# Side-chain recognition between a minibinder and ribosomal protein bS16

A surface that mixes flexible basic side chains, exposed backbone and small hydrophobic patches is comfortable in water, and a partner must make up for the hydration it displaces. The site considered here, on the bacterial small ribosomal subunit protein bS16, poses this problem to a 63-residue minibinder. All structures and outcomes are computed, so the verdicts reflect predictions and not measured affinities.

Target sequence: MVKIRLRRVGARNKPMYRVVVADARSPRDGAFIEVIGHYNPLTEPATFAIDEEKALKWLSRGAKPTNTALSLLTKAGIMEKLESVSAGKVRAAKSEKVTTTTESKSTTEESSQ

Starting binder: GEGPIYELSEYQRSFLLYRMTDALEEYRNGESVETPEETEEEFEYFRRQFPEEFREAAYRILQ

Computed backbone of the complex, before any changes:
Amino acid sequence: MVKIRLRRVGARNKPMYRVVVADARSPRDGAFIEVIGHYNPLTEPATFAIDEEKALKWLSRGAKPTNTALSLLTKAGIMEKLESVSAGKVRAAKSEKVTTTTESKSTTEESSQ
Amino acid sequence: GEGPIYELSEYQRSFLLYRMTDALEEYRNGESVETPEETEEEFEYFRRQFPEEFREAAYRILQ
């Protein structure tokens, strides 16, 4: 099972985090697949950034975020965007992927902006 | 009291307490991606910054 979780970096009294994708059974010595973001809780405002494309890729492939990672993904608006994308794909594209693509041709490209 | 070293915003505190719980659960389940040394440093930070909350969470999660 692949998870999205935080990995601590930084000095003893400077908790800083990378948001990483890792296998749930990874060895303790920090084997992870990919870094997708970072978070520094000690700044005001807290510094954080998540690569939306990478996050959506792994989430759509079934990666499960930990509670803390989910909080950041939600704050970044990524979980809301994932739901929108997944609903469109699952409903129509999976069985007849061509039809949904042609029908939403003008919509997926920001025509509803 | 005299627990926290730094004054944290409500958001910073909530995030770190959330992470503290996740870290303890990951350690219990053998799912941590940190080295043992990194884990000890993080737990020592939580023990110093949130002494009562860490004791309670560690008791509840690790028993």

The binder's first helix lays F15 among target L6, Y17, Y39 and L72, and points D22 at target N67 and T68. A loop runs along target R5 to R8, and the second helix brings acidic side chains to target R7 and R8. Each round alters the reference, meaning the best design so far, and is compared with it.

## Round 1: Y18L

Y18L makes the modelled interaction stronger. On the first helix, tyrosine only grazes target T68 and S71, whereas leucine rests against N67 and T68. Binder D22 gains a hydrogen bond to target N67, although binder V33 loses its backbone bond to target G30. The smaller aliphatic side chain probably fits this helical surface more closely. Y18L enters the reference.

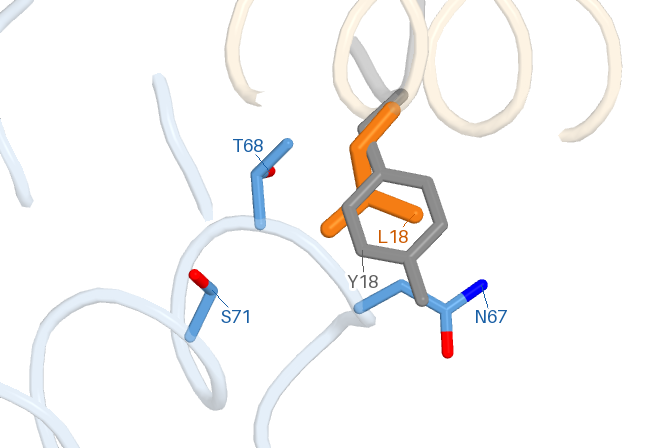
Y18L beside target N67, T68 and S71, with the old side chain gray, the new one orange and target residues blue. The close-ups each come from a single predicted structure, whose polar contacts are dashed; the text counts only contacts that most of the models share.

## Round 2: R19E

With R19E, predicted affinity is about the same. The first-helix arginine lies against target Y17 and T68. Glutamate keeps both contacts, reaches target L6 and hydrogen-bonds to T68. Tolerance of a charge reversal suggests that positive charge is not what this position supplies. The reference keeps R19.

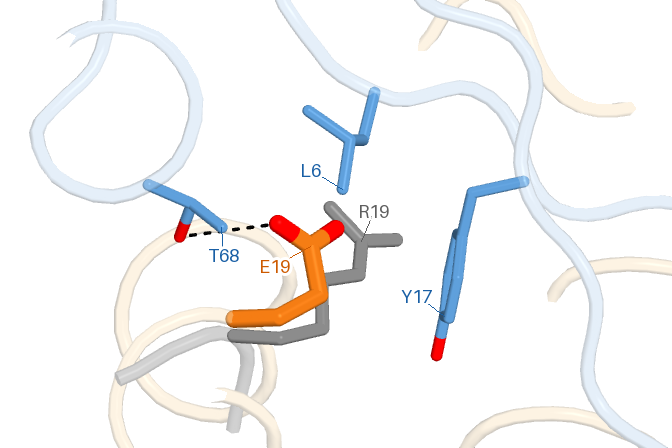
R19E with target L6, Y17 and T68.

## Round 3: R19M/E42D

The predicted effect of R19M/E42D is negative. In the reference, binder R19 touches target Y17 and T68, while E42, on the second helix, meets target R8 and hydrogen-bonds to Y17. Methionine removes a polar tip and aspartate shortens an acid's reach. The variant cannot be placed reliably, so its contacts cannot show which change matters. Neither is kept.

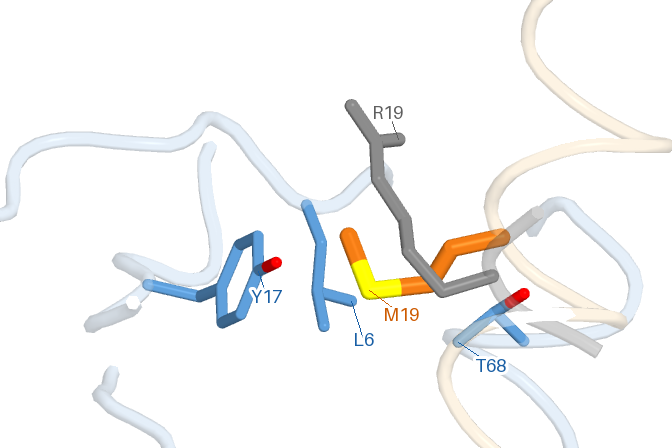
R19M with target L6, Y17 and T68.

## Round 4: F15D/E42Q

F15D/E42Q lowers predicted affinity. The binder's F15 ring contacts target L6, Y17, Y39, T68 and L72. Aspartate gives up most of this packing in return for a hydrogen bond to target Y39 and a salt bridge with K75. Binder Q42 stays against target R8 but lacks glutamate's hydrogen bond to Y17. Either that missing bond or the charge in a largely nonpolar patch could be responsible, and the reference stands.

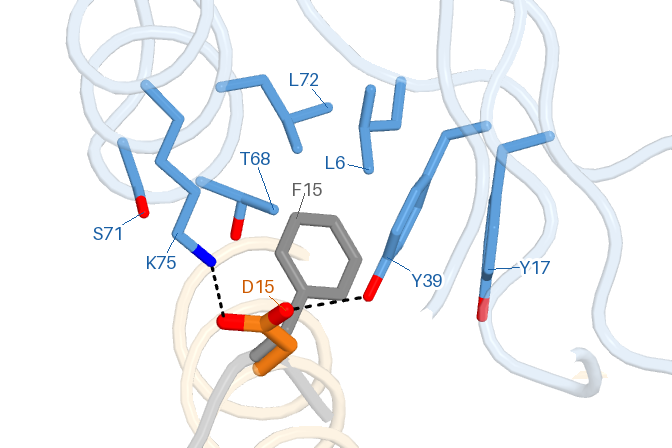
F15D among target L6, Y17, Y39, T68, S71, L72 and K75.

## Round 5: D22Y/V33S

Under D22Y/V33S, the modelled interaction becomes much weaker. Binder D22 normally hydrogen-bonds to both backbone and side chains of target N67 and T68, and V33 in the binder's loop leans on target R7. No dependable binding geometry emerges for the variant. A bulky phenol is unlikely to mimic a compact carboxylate, and serine offers less nonpolar surface than valine, but the effects are not separated here. Both substitutions are dropped.

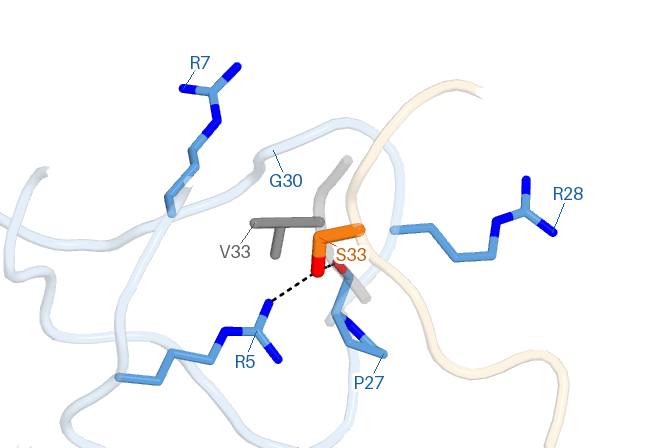
V33S near target R5, R7, P27, R28 and G30.

## Round 6: F15M

Predicted affinity is higher with F15M. Methionine retains the ring's contacts with target Y39 and L72, leaves L6, Y17 and T68, and adds S71. Nearby, binder L16 now meets target P41, binder R19 reaches target L6, and the backbone of binder L18 bonds to target T68. A flexible hydrophobic chain may let the whole helix settle better than a rigid ring does. F15M is carried forward.

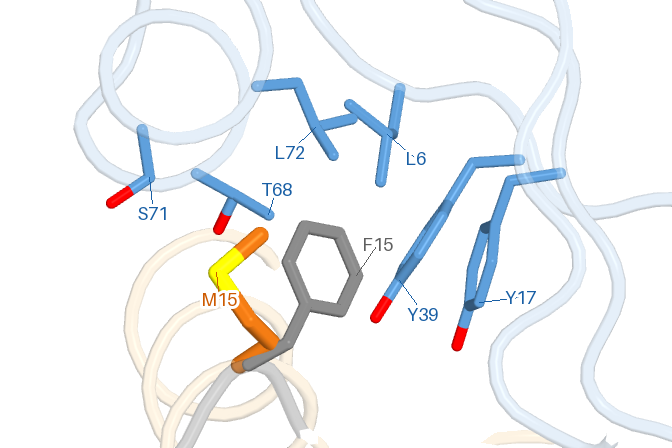
F15M among target L6, Y17, Y39, T68, S71 and L72.

## Round 7: E34N/Y45F

E34N/Y45F has a large positive predicted effect. In the binder's loop, N34 preserves the hydrogen bond to the backbone of target R8, without glutamate's packing on that residue. On the second helix, F45 keeps tyrosine's contact with target P15 and adds N13. Binder Q12 also gains a bond to the backbone of target L42.

Removing the hydroxyl may let the ring sit closer, and a short amide may suit backbone recognition, but the gain can be assigned only to the pair. Both join the reference.

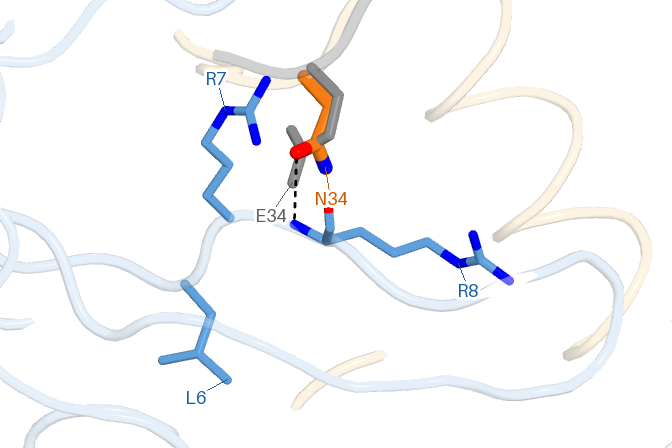
E34N alongside target L6, R7 and R8.

## Round 8: M15I/E38Y

With M15I/E38Y, predicted affinity is far lower. The reference has M15 against target Y39, S71 and L72, and second-helix E38 in a salt bridge with target R7. The variant's position on the target is uncertain. Isoleucine branches next to the backbone and may not follow methionine's path, while tyrosine cannot supply the charge for an ion pair. The reference is unchanged.

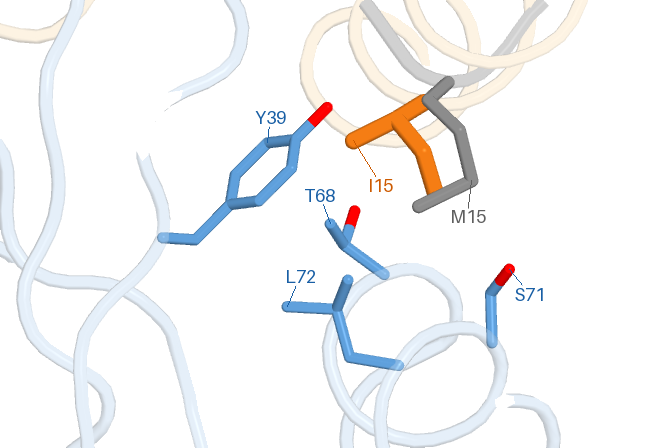
M15I with target Y39, T68, S71 and L72.

## Round 9: N34S/F45S

N34S/F45S greatly weakens the modelled interaction. It replaces the binder amide that bonds to the backbone of target R8 and the ring that covers target N13 and P15. Serine may be too short for either job, though there is no trustworthy model of this complex in which to check. N34 and F45 stay.

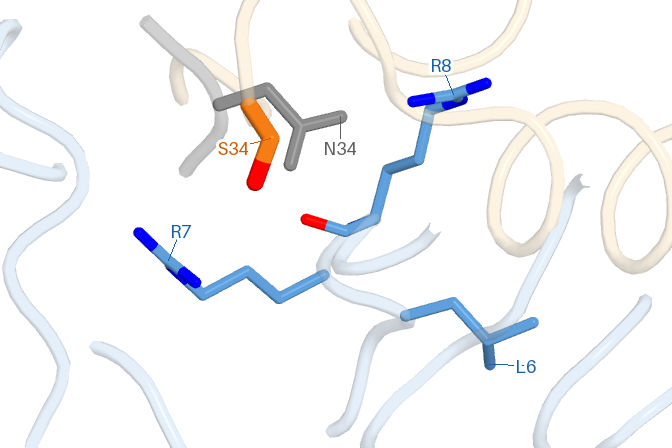
N34S near target L6, R7 and R8, with the variant superimposed on the earlier design's pose.

## Round 10: R19A

For R19A, the predicted effect is negative. Alanine retains the hydrogen bond from the binder backbone to target T68 but loses arginine's packing against target L6, Y17 and T68. The salt bridge from binder E31 to target R5 also disappears. Since glutamate is tolerated here, the likely requirement is enough side-chain length to reach the target surface. The reference retains arginine.

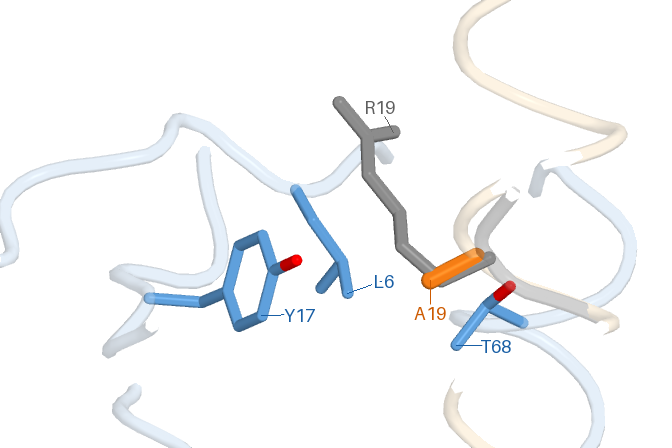
R19A with target L6, Y17 and T68.

## Round 11: D22S/F45H

D22S/F45H gives much lower predicted affinity. In the reference, binder D22 hydrogen-bonds to the side chains of target T66 and T68 and the backbone of N67 and T68. Serine bonds only to T68. Binder H45 still touches target N13 and P15, as phenylalanine does, while binder E26 loses its salt bridge with target R5. The contacts point to the depleted network at position 22, although the more polar ring at 45 may contribute. Neither is adopted.

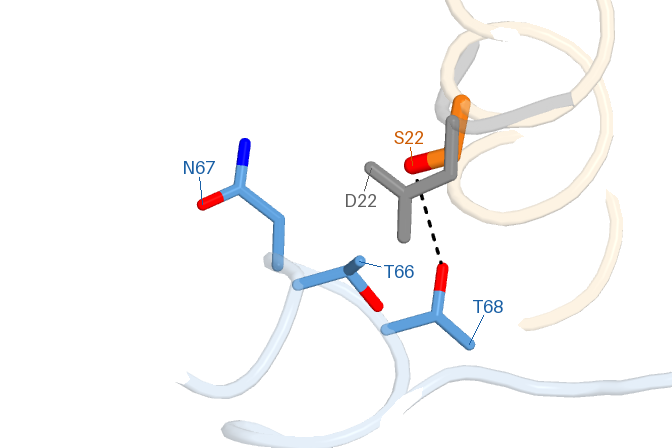
D22S facing target T66, N67 and T68.

## Round 12: Y11L/R19Q

Y11L/R19Q leaves the modelled interaction essentially unchanged. First-helix Y11 only skims target A46 and K75, and leucine is similarly peripheral. Binder Q19 reproduces arginine's packing against target L6, Y17 and T68 and adds a hydrogen bond to T68. This agrees with position 19 accepting long polar side chains regardless of charge. The reference stays as it is.

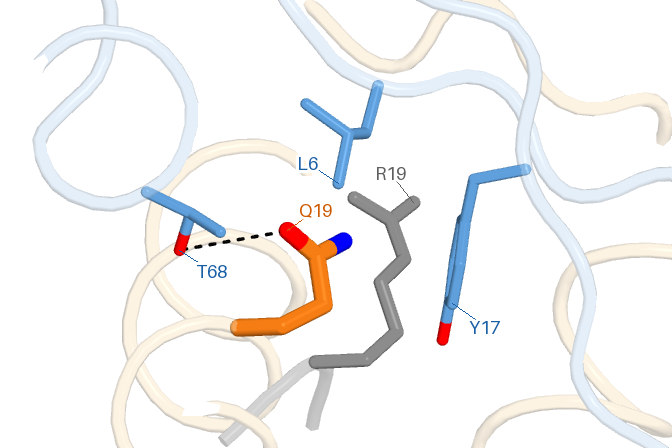
R19Q with target L6, Y17 and T68.

## Round 13: D22Y/P36R

The predicted effect of D22Y/P36R is strongly negative. Tyrosine trades aspartate's hydrogen bonds for packing against target T66, and binder L18 loses its hold on target T68. Position 36, on the binder's second helix, makes no persistent contact as either residue. The loss at 22 is therefore the likelier cause, although replacing proline could alter the helix. The pair is discarded.

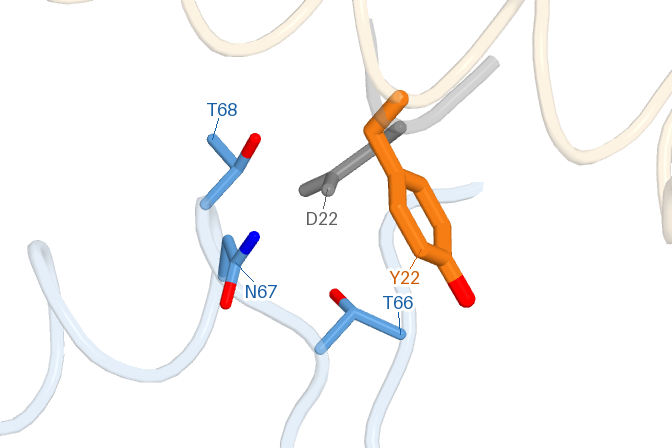
D22Y facing target T66, N67 and T68.

## Round 14: L18M/E42D

Predicted affinity holds roughly level with L18M/E42D. Binder M18 covers target N67 and T68, as leucine does. Binder D42 retains glutamate's contacts with target R8 and Y17 and forms a salt bridge with R8, while binder E41 loses its own. One ion pair may simply replace another.

This tolerance casts suspicion on R19M in round 3, though the surrounding sequence differs. Neither substitution is carried forward.

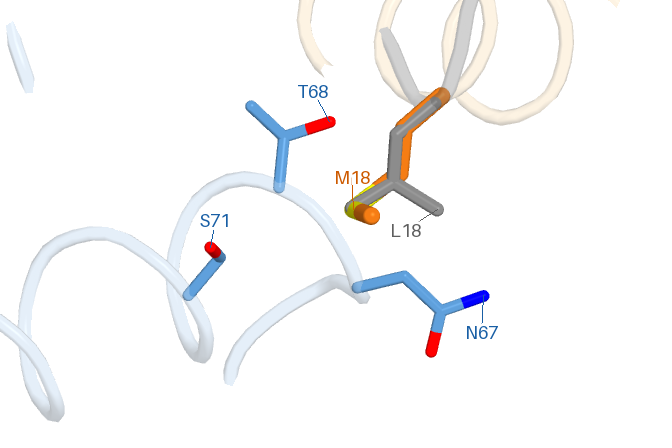
L18M beside target N67, T68 and S71.

## Round 15: E40R/E44M

E40R/E44M strengthens the modelled interaction. Neither of these second-helix positions contacts the target consistently, before or after. The only new contact is a hydrogen bond from binder S9 to the target's own E44, so local contacts do not explain the result. Reduced repulsion within a very acidic helix is one possibility. Both substitutions enter the reference.

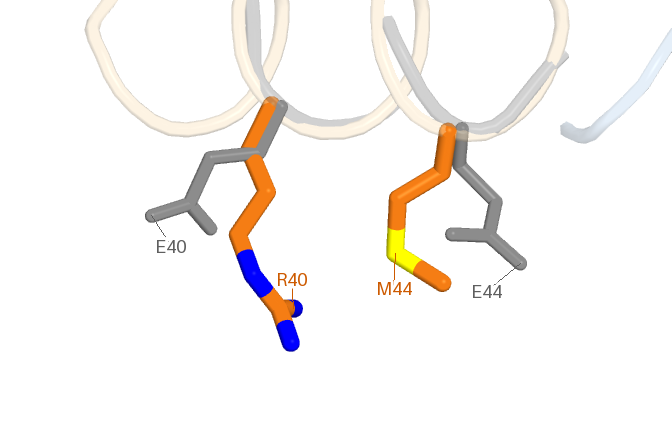
E40R and E44M on the binder, with no target residue close enough to be drawn.

## Round 16: D22L

With D22L, predicted affinity is far lower. Leucine touches target N67 and T68, but its side chain cannot make aspartate's hydrogen bonds to T66, N67 and T68. The backbones of binder L18 and R19 also lose their bonds to target T68. This single substitution isolates position 22 and suggests that packing cannot replace its polar network. Aspartate probably suits this spot because backbone NH groups at the start of a helix need acceptors. D22 is retained.

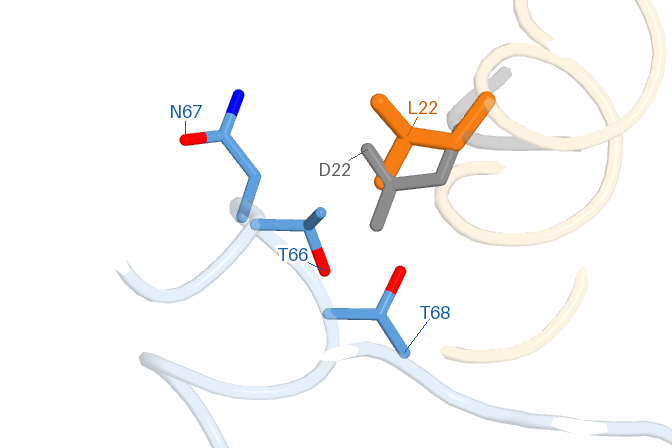
D22L facing target T66, N67 and T68.

## The resulting design

The best design is the reference from round 15, carrying F15M/Y18L/E34N/E40R/E44M/Y45F. Its predicted affinity is far higher than that of the start, and its interface is modelled with confidence.

Final binder: GEGPIYELSEYQRSMLLLRMTDALEEYRNGESVNTPEETREEFMFFRRQFPEEFREAAYRILQ

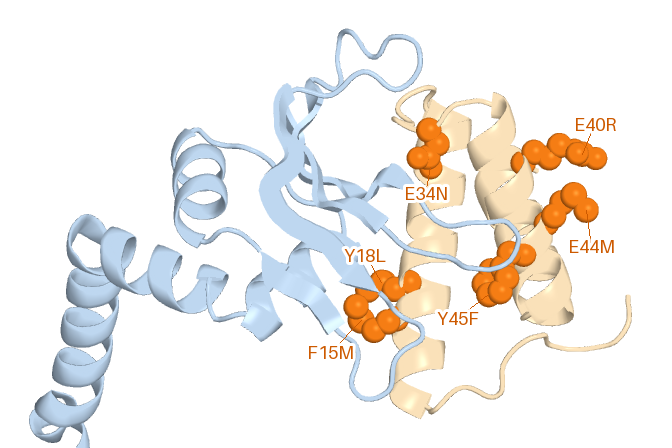
The whole final complex, with the target pale blue, the binder pale orange and side chains that differ from the start as orange spheres.

## What bS16 asks of a binder

The predictions most clearly favor aspartate at binder position 22, hydrogen-bonded to target T66, N67 and T68. Every variant that replaces it fares much worse. Around it, they favor flexible methionine at 15 against target S71 and L72, leucine or perhaps methionine at 18, and a long polar side chain at 19 reaching target L6 and Y17.

Beyond that helix, the favored binder pairs N34, bonded to the backbone of target R8, with F45 against target N13 and P15. It keeps acids at 26, 31, 38, 41 and 42 opposite target K3, R5, R7 and R8, although none is tested alone. Away from the interface, arginine at 40 and methionine at 44 are together preferred to glutamates.

The predictions argue against a hydrophobic residue at binder position 22 and against trimming 19 to alanine. With less certainty, because the evidence comes from paired substitutions, they also disfavor aspartate or isoleucine at 15, serine at 22, 33 or 34, loss of the acid at 38, and serine or histidine at 45.